The binder covers a largely hydrophobic patch of strands and helices on a bacterial restriction endonuclease, with charged and polar residues around its rim.

Target sequence: MLGSENRTVRKNGKEQVSLRTVREMHHEYVDAFRLKILNQLKCLNPYEFEKFCMNLLEVYGFIDLSVTQKSRDGGIDGFGKLKIGLAYMNVAFQCKRWNTGVVARKEIDAFRGAIQGEYEQGIFFTTSSFTKEAMNYSIKQGAVPVILIDGNMIVDFMIEKQFGIEHENLPIYINALDQILS

Starting binder, 94 residues: MEEVFAELEKMIDELAKSGKISKKMAARLKRMLEFLRKEFESGKPEDQARWVLLMIGQILSPAVKDMKSAKDKLERILSVLRSSLKDYLKKKSS

Here is the predicted structure of the unmutated complex.
């Protein structure tokens, strides 16, 4: 197996592409692609981002989804249900399309306060990221748990479900002639 | 795979006994875990299983953050379950 990950080899005065180099180029392409997708999400206005998050949840099997017209009064951007076994879990979600900011615990605590007593689960979406403190304290004893979905996770979900993303498969051929000549 | 679910259930029980999670949260986690178990036994886990696994991970990871052995075990368990679910979800999306 190690032989299939050769370094780029120079031949006839030209650089040849090795399997390792192909994998590195693919990694770089995927990183740039993910960044491009994320930047496009950051260009959505707040309402468009809320609708995008709702549609993403629908793809993952959430039902009775709705985006609120006035999240300021209720502190939520939308709600719906997720079936777990024979029971339905009432969920609420909030969406922060942020270009450069990092979501802190304070934002999560405010959202949790708004959903306490009415919802069994919160979902907090951002195009940005969460502080380590926010991630470590997303669970508060006696409070509604809040799932934190950062920008990278959003792109992961889009790729996983081909939601706004298409793919093609390109085979990589590996020389295994020695395995049949022995 | 049954061993993985048993390990996770044991971890939930231990965390509840030590007060790292409440009894109410432990009961909720066990219901989520039983849902996942049934989804994997069916051989056709649905998209909800992906989110249930995410919820379990985000609840348990902070609870074990200062317990190296438990943290390593949780990461191993979640990695196995995520990989298995990813295979099913890819088949549905292709």
């Amino acid at each position: 197996m190690l032989g299939s990950e050769n370094r780029t080899v120079r031949k006839n005065g030209k650089e040849q592409v090795s399997l390792r180099t192909v994998r590195e180029m693919h990694h770089e392409y995927v990183d740039a692609f993910r960044l491009k997708i994320l930047n496009q999400l950051k260009c959505l206005n707040p309402y468009e981002f809320e609708k995008f998050c709702m549609n993403l949840l629908e793809v993952y099997g959430f039902i009775d989804l709705s985006v609120t017209q006035k999240s300021r009064d209720g502190g939520i951007d939308g709600f719906g249900k997720l079936k777990i076994g024979l029971a339905y879990m009432n969920v609420a979600f909030q969406c922060k399309r942020w270009n450069t900011g990092v979501v802190a615990r304070k934002e999560i605590d405010a959202f949790r306060g708004a959903i306490q007593g009415e919802y069994e689960q919160g979902i907090f979406f951002t195009t940005s990221s969460f502080t380590k403190e926010a991630m470590n304290y997303s669970i508060k004893q006696g409070a509604v748990p809040v799932i934190l979905i950062d920008g990278n996770m959003i792109v992961d979900f889009m790729i996983e479900k081909q939601f706004g993303i298409e793919h093609e498969n390109l085979p990589i051929y590996i020389n295994a002639l020695d395995q049949i000549l022995s | 795979m049954e061993e993985v679910f048993a390990e996770l259930e044991k971890m939930i029980d231990e965390l509840a006994k030590s007060g790292k999670i409440s009894k109410k949260m432990a009961a909720r986690l066990k219901r989520m875990l039983e849902f996942l178990r049934k989804e994997f036994e069916s051989g056709k886990p649905e998209d909800q299983a992906r989110w249930v696994l995410l919820m379990i991970g985000q609840i348990l990871s902070p609870a074990v953050k200062d317990m190296k052995s438990a943290k390593d075990k949780l990461e191993r368990i979640l990695s196995v379950l995520r990989s298995s679910l990813k295979d099913y979800l890819k088949k549905k999306s292709s």

Every structure and binding outcome here is a computer prediction, not a measurement. Changed residues always belong to the binder, and the partners they touch belong to the target.

In binder helix 3, Met55 rests on target Met89, Gln121 and Ile147, and Ile59 on Ile139; Ser93 grazes Gln162. Do Met55Thr, Ile59Lys and Ser93Tyr strengthen predicted binding?

Result: No, it weakens sharply, with no reliable pose. Shrinking one hydrophobic side chain and charging another may spoil the fit.

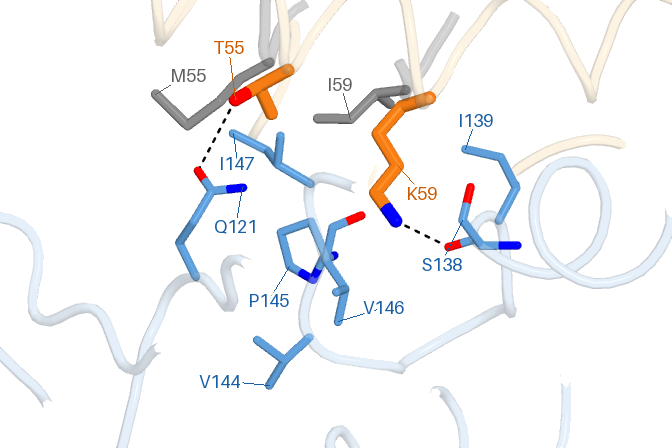
Met55Thr and Ile59Lys near target Ile139 and Ile147, with old side chains gray, new ones orange and the target blue. Dashes in these pictures mark polar contacts in a single prediction; the text counts only contacts that most of the models share.

Gln48 touches target Leu82, Trp51 fills a hydrophobic pocket including Tyr60, Phe62 and Phe157, and Gln58 meets Ile147 while hydrogen-bonding to the Leu148 backbone. Gln48Ser, Trp51Val and Gln58Ile: keep or toss?

Result: Toss; predicted binding is far worse, and placement is uncertain. Valine may underfill the pocket, though all three changes are suspects.

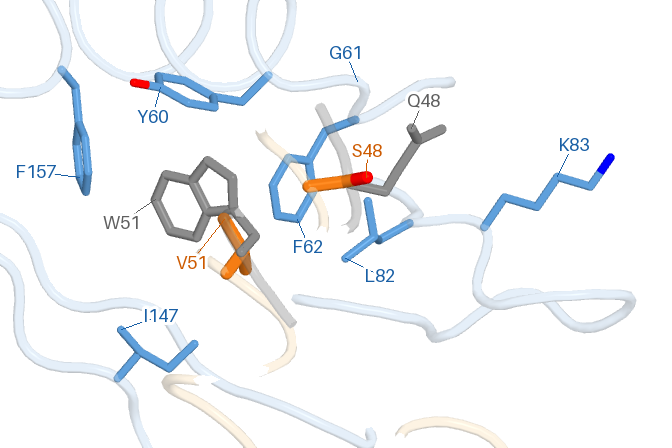
Trp51Val and Gln48Ser near target Tyr60, Phe62 and Leu82.

Arg28, in helix 2, touches target Met89 and Pro145 and hydrogen-bonds to Gln121 and the Glu120 backbone. Does Arg28Trp, with Trp51Ser in the pocket, damage the interface?

Result: Yes, modelled binding suffers badly, and no dependable pose emerges. Small, polar serine seems a poor match for the pocket.

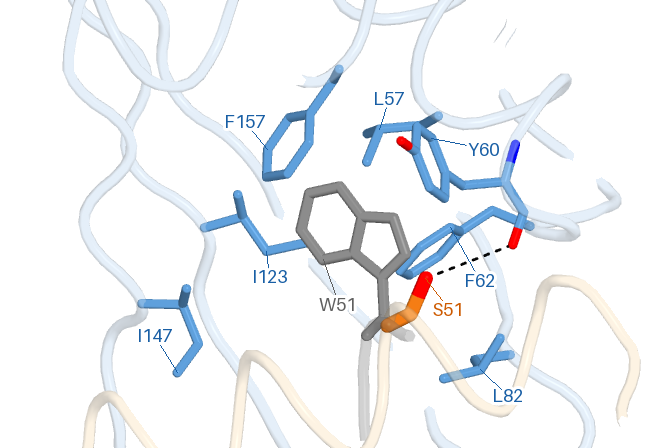
Trp51Ser near target Tyr60, Phe62 and Phe157.

Gln58 and Ile59 lie against target Ile147 and Ile139, respectively. Is the Gln58Leu, Ile59Met variant a gain or a loss?

Result: A large predicted loss, without a trustworthy pose. Leucine offers nothing polar to the Leu148 backbone, which may contribute.

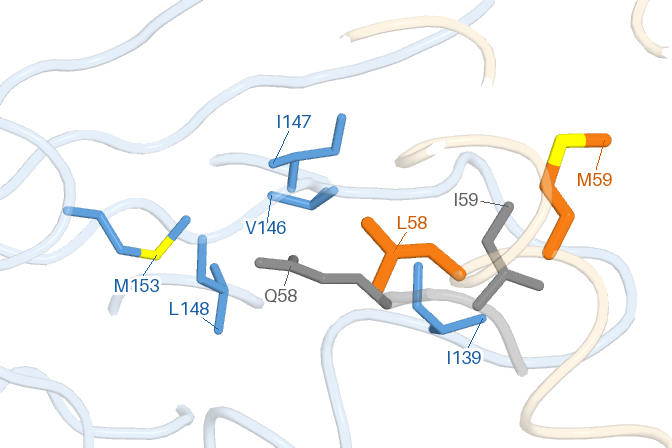
Gln58Leu and Ile59Met near target Ile139, Ile147 and Leu148.

Phe35, in helix 2, covers target Ile84 and Gly85. Would Phe35Lys, with Gln58Leu beside Leu148, improve on the best design so far?

Result: No, a major predicted setback, with the binder's position unresolved. A charge against Ile84 and a nonpolar residue at 58 could each hurt.

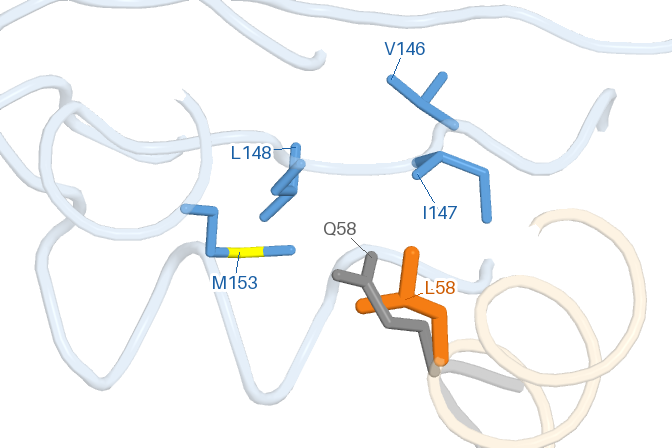
Gln58Leu near target Ile147 and Leu148, with the variant overlaid on the earlier design's pose.

Does Gln58Met alone, replacing the amide that bonds to target Leu148, reduce predicted binding?

Result: Yes, greatly. Methionine still touches Ile147, but the hydrogen bond goes, as does binder Lys65's contact with Asn136. This spot beside the target backbone may prefer a polar side chain.

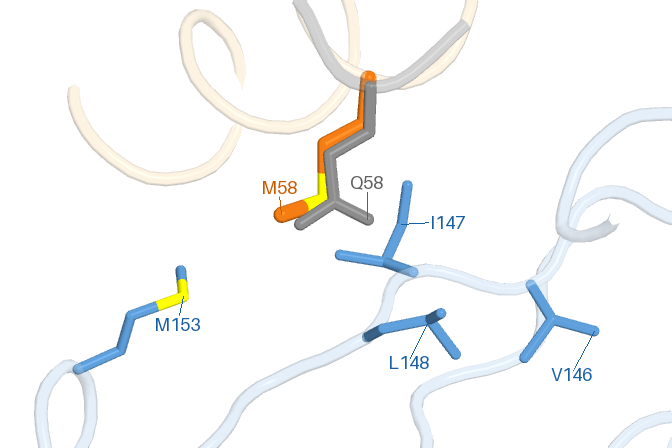
Gln58Met near target Ile147 and Leu148.

Asp47 touches target Tyr60 and forms a salt bridge with Lys161, while Arg28 bonds to Glu120 and Gln121. Do Arg28Met and Asp47His bring stronger predicted binding?

Result: No; it about matches the best design so far. Met28 only brushes target Met89, and His47 keeps just Tyr60, so the lost polar links appear dispensable here.

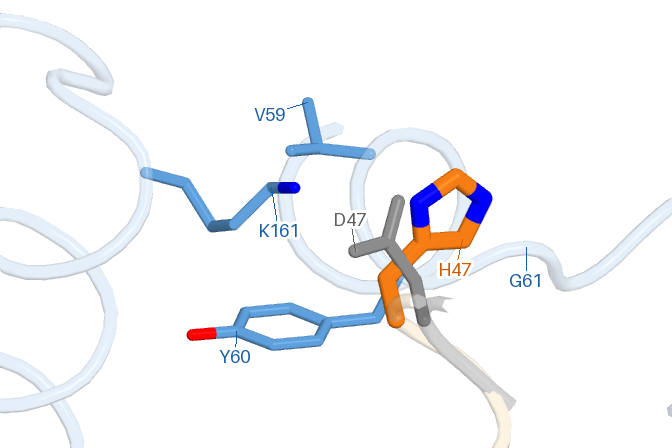
Asp47His near target Tyr60 and Lys161.

Leu89, in binder helix 4, hardly reaches target Glu160. Leu89Glu: keep or toss?

Result: Keep; predicted binding improves, and this becomes the best design so far. Glu89 forms a salt bridge with Lys161, so an acid probably suits this charged rim better than leucine. Binder Arg28 loses its bond to Gln121.

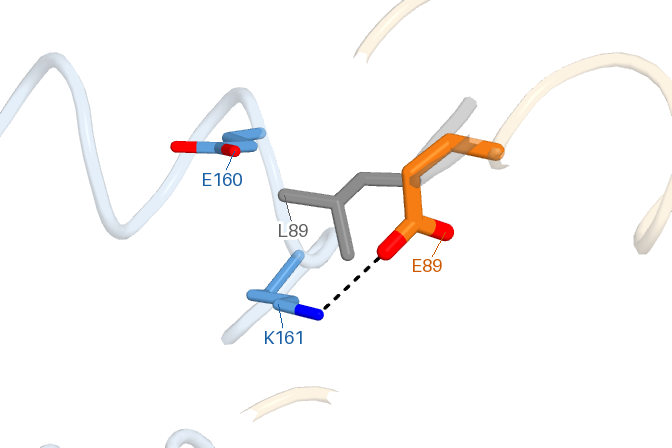
Leu89Glu near target Glu160 and Lys161.

Trp51 occupies the pocket, Leu54 touches target Ile147, Met153 and Phe157, and Ile59 touches Ile139. Do Trp51Leu, Leu54Tyr and Ile59Tyr harm the interface?

Result: Yes, predicted binding suffers heavily. Tyr54 gains a hydrogen bond to the Leu148 backbone and Tyr59 one to Gln121, but Leu51 reaches only Tyr60 and Phe62. Poorer pocket filling or crowding by the tyrosines may outweigh those bonds.

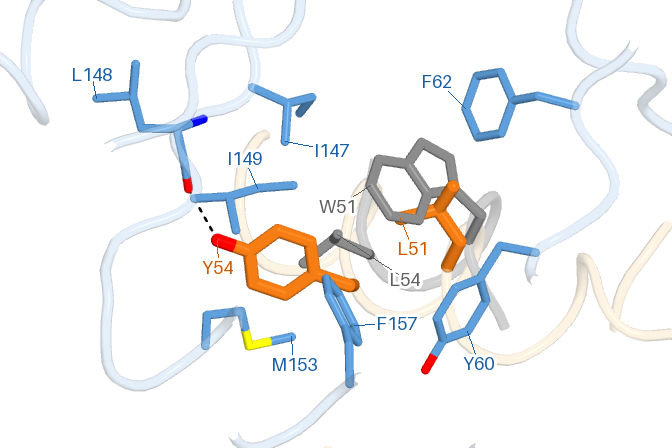
Trp51Leu and Leu54Tyr near target Tyr60, Phe62 and Leu148.

Lys20 sits in a binder loop without a lasting target contact. Is Lys20Leu a gain or a loss?

Result: Seemingly neither; predicted binding is about level, and the change is dropped. Leucine makes no steady contact either.

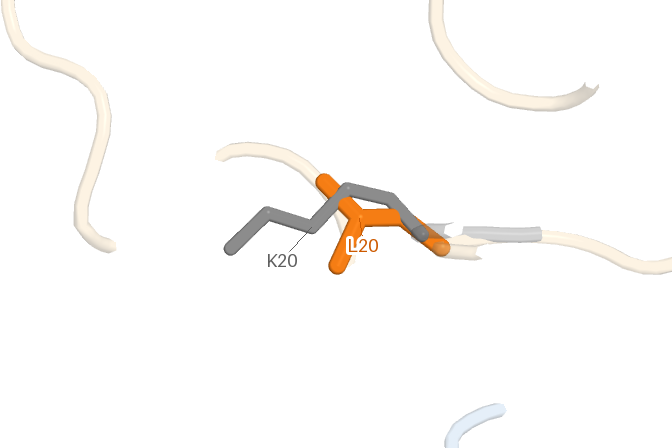
Lys20Leu, with no target residue close enough to draw.

Gln58 still meets target Ile147 and the Leu148 backbone. Would Gln58Asp be an improvement?

Result: No, it is a predicted lateral move and is not kept. Aspartate retains Ile147 but loses the hydrogen bond, and binder Leu54 and Ile59 shed contacts. That bond alone therefore seems not to explain methionine's failure; polarity or size may matter.

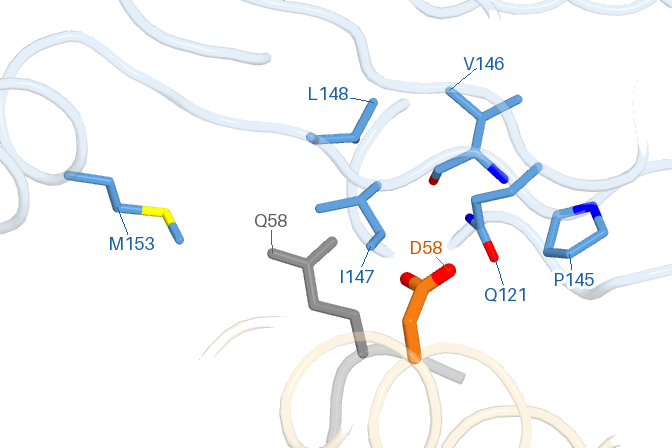
Gln58Asp near target Ile147 and Leu148.

Loop residue Ser22 skims target Gln141, and Trp51 lies against Leu57, Tyr60, Phe62, Ile123, Ile149 and Phe157. Do Ser22Thr and Trp51Met reduce predicted binding?

Result: No, they increase it, and both carry forward. Thr22 still skims Gln141, while Met51 keeps Tyr60, Phe62 and Phe157. Binder Leu54 gains Ile149, and Arg28 regains Gln121. Flexible methionine may let its neighbours settle, but neither change is tested alone.

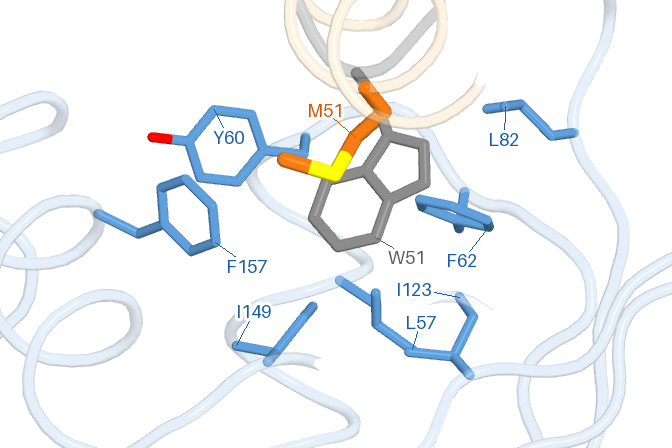
Trp51Met near target Tyr60, Phe62 and Phe157.

Met32 and Lys86 have no steady partners, and Pro62 lightly touches target Met135, Asn136, Ser138 and Ile139. Do Met32His, Pro62Val and Lys86Arg yield stronger predicted binding?

Result: Yes, and all three join the best design so far. His32 settles on Ile84, Val62 on Ile139, and Arg86 grazes Glu160. Added packing or removing a proline from helix 3 could help; the credit cannot be divided.

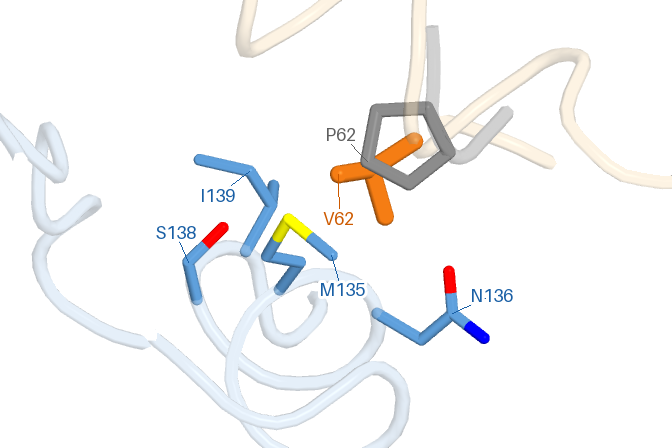
Pro62Val near target Asn136 and Ile139.

Ile21 brushes target Gln141, Met51 sits in the pocket, and Lys92 lies near the like-charged Lys161. Ile21Phe, Met51Gln and Lys92Glu: keep or toss?

Result: Toss; predicted binding falls steeply, leaving no credible pose. A polar amide among aromatic rings, or extra bulk at 21, may override any relief of repulsion.

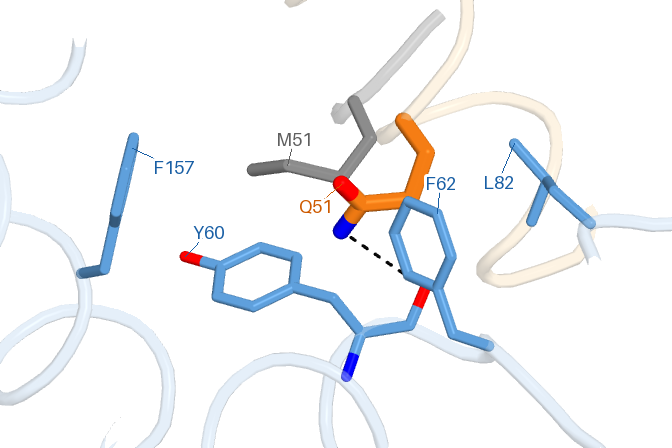
Met51Gln near target Tyr60, Phe62 and Phe157.

Arg50 pairs with target Glu160, Gln58 with the Leu148 backbone, and Glu89 with Lys161. Do Arg50Lys, Gln58Glu and Glu89Asp damage the interface?

Result: Yes, severely in the prediction, and the binder cannot be placed reliably. Shorter side chains may miss their salt bridges, or glutamate may sit badly at 58.

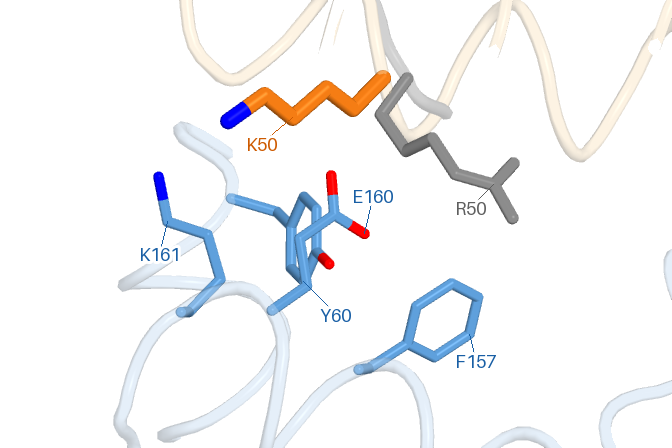
Arg50Lys near target Tyr60 and Glu160.

Phe35 lies over target Ile84 and Gly85. Is Phe35Val a gain or a loss?

Result: A large predicted loss. Valine touches both residues, but binder Val52 loses Ile84 and Asp47 packs less against Lys161. The ring may support the surrounding fit.

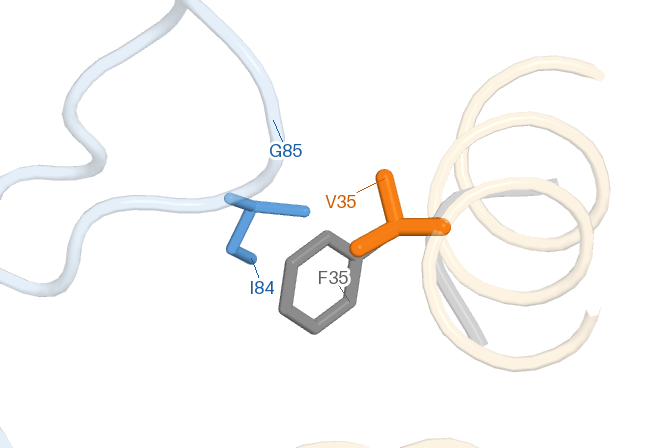
Phe35Val near target Ile84 and Gly85.

Ile21 only just reaches target Gln141. Would Ile21Tyr improve on the best design so far?

Result: No, it is a serious predicted setback. Tyrosine finds no steady partner, binder Gly19 and Arg28 lose hydrogen bonds to Gln141 and Gln121, and His32 leaves Ile84. The larger ring may displace the loop and helix 2.

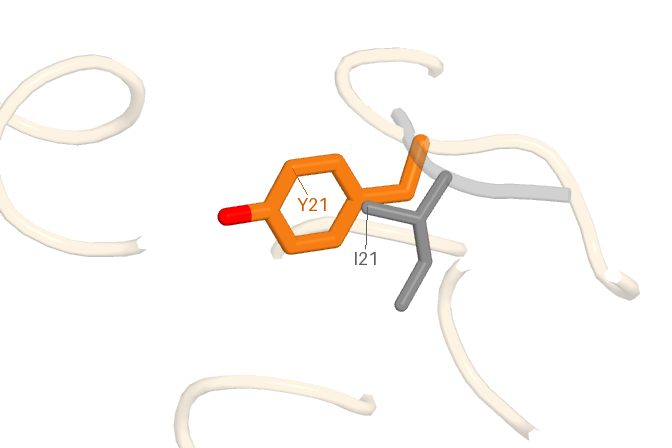
Ile21Tyr, with no target residue close enough to draw.

Arg28 bonds to target Glu120 and Gln121, Phe35 covers Ile84 and Gly85, and Asp47 meets Tyr60 and Lys161. Do Arg28Met, Phe35Trp and Asp47Tyr reduce predicted binding?

Result: Yes, it declines. Met28 loses steady contact, Trp35 keeps only Ile84, and Tyr47 only Tyr60. Since Arg28Met was tolerated alongside Asp47His, the bulky aromatics are likelier causes.

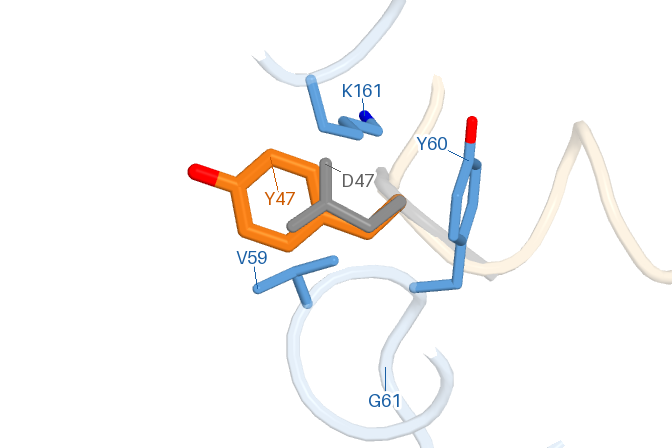
Asp47Tyr near target Tyr60 and Lys161.

The best design overall carries Ser22Thr, Met32His, Trp51Met, Pro62Val, Lys86Arg and Leu89Glu. Its interface is confidently modelled, and it is predicted to bind far better than the start.

Final binder: MEEVFAELEKMIDELAKSGKITKKMAARLKRHLEFLRKEFESGKPEDQARMVLLMIGQILSVAVKDMKSAKDKLERILSVLRSSLRDYEKKKSS

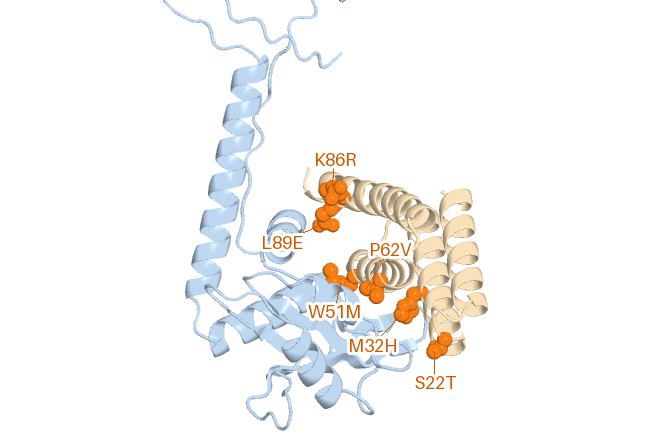
The final complex, with the target pale blue, the binder pale orange and side chains that differ from the start as orange spheres.

The predictions favor a hydrophobic core on binder helix 3: methionine at 51 against target Tyr60, Phe62 and Phe157, Leu54 and Met55 around Ile147, and Ile59 and Val62 on Ile139. They favor phenylalanine at 35 over Ile84, and glutamine at 58 beside the Leu148 backbone, where aspartate is tolerated. At the rim, they favor glutamate at 89 facing Lys161, with Arg50 retained opposite Glu160.

They disfavor valine at 35, methionine at 58 and tyrosine at 21, each tested alone. Small or polar residues at 51 also fare badly, though only in combination with other changes.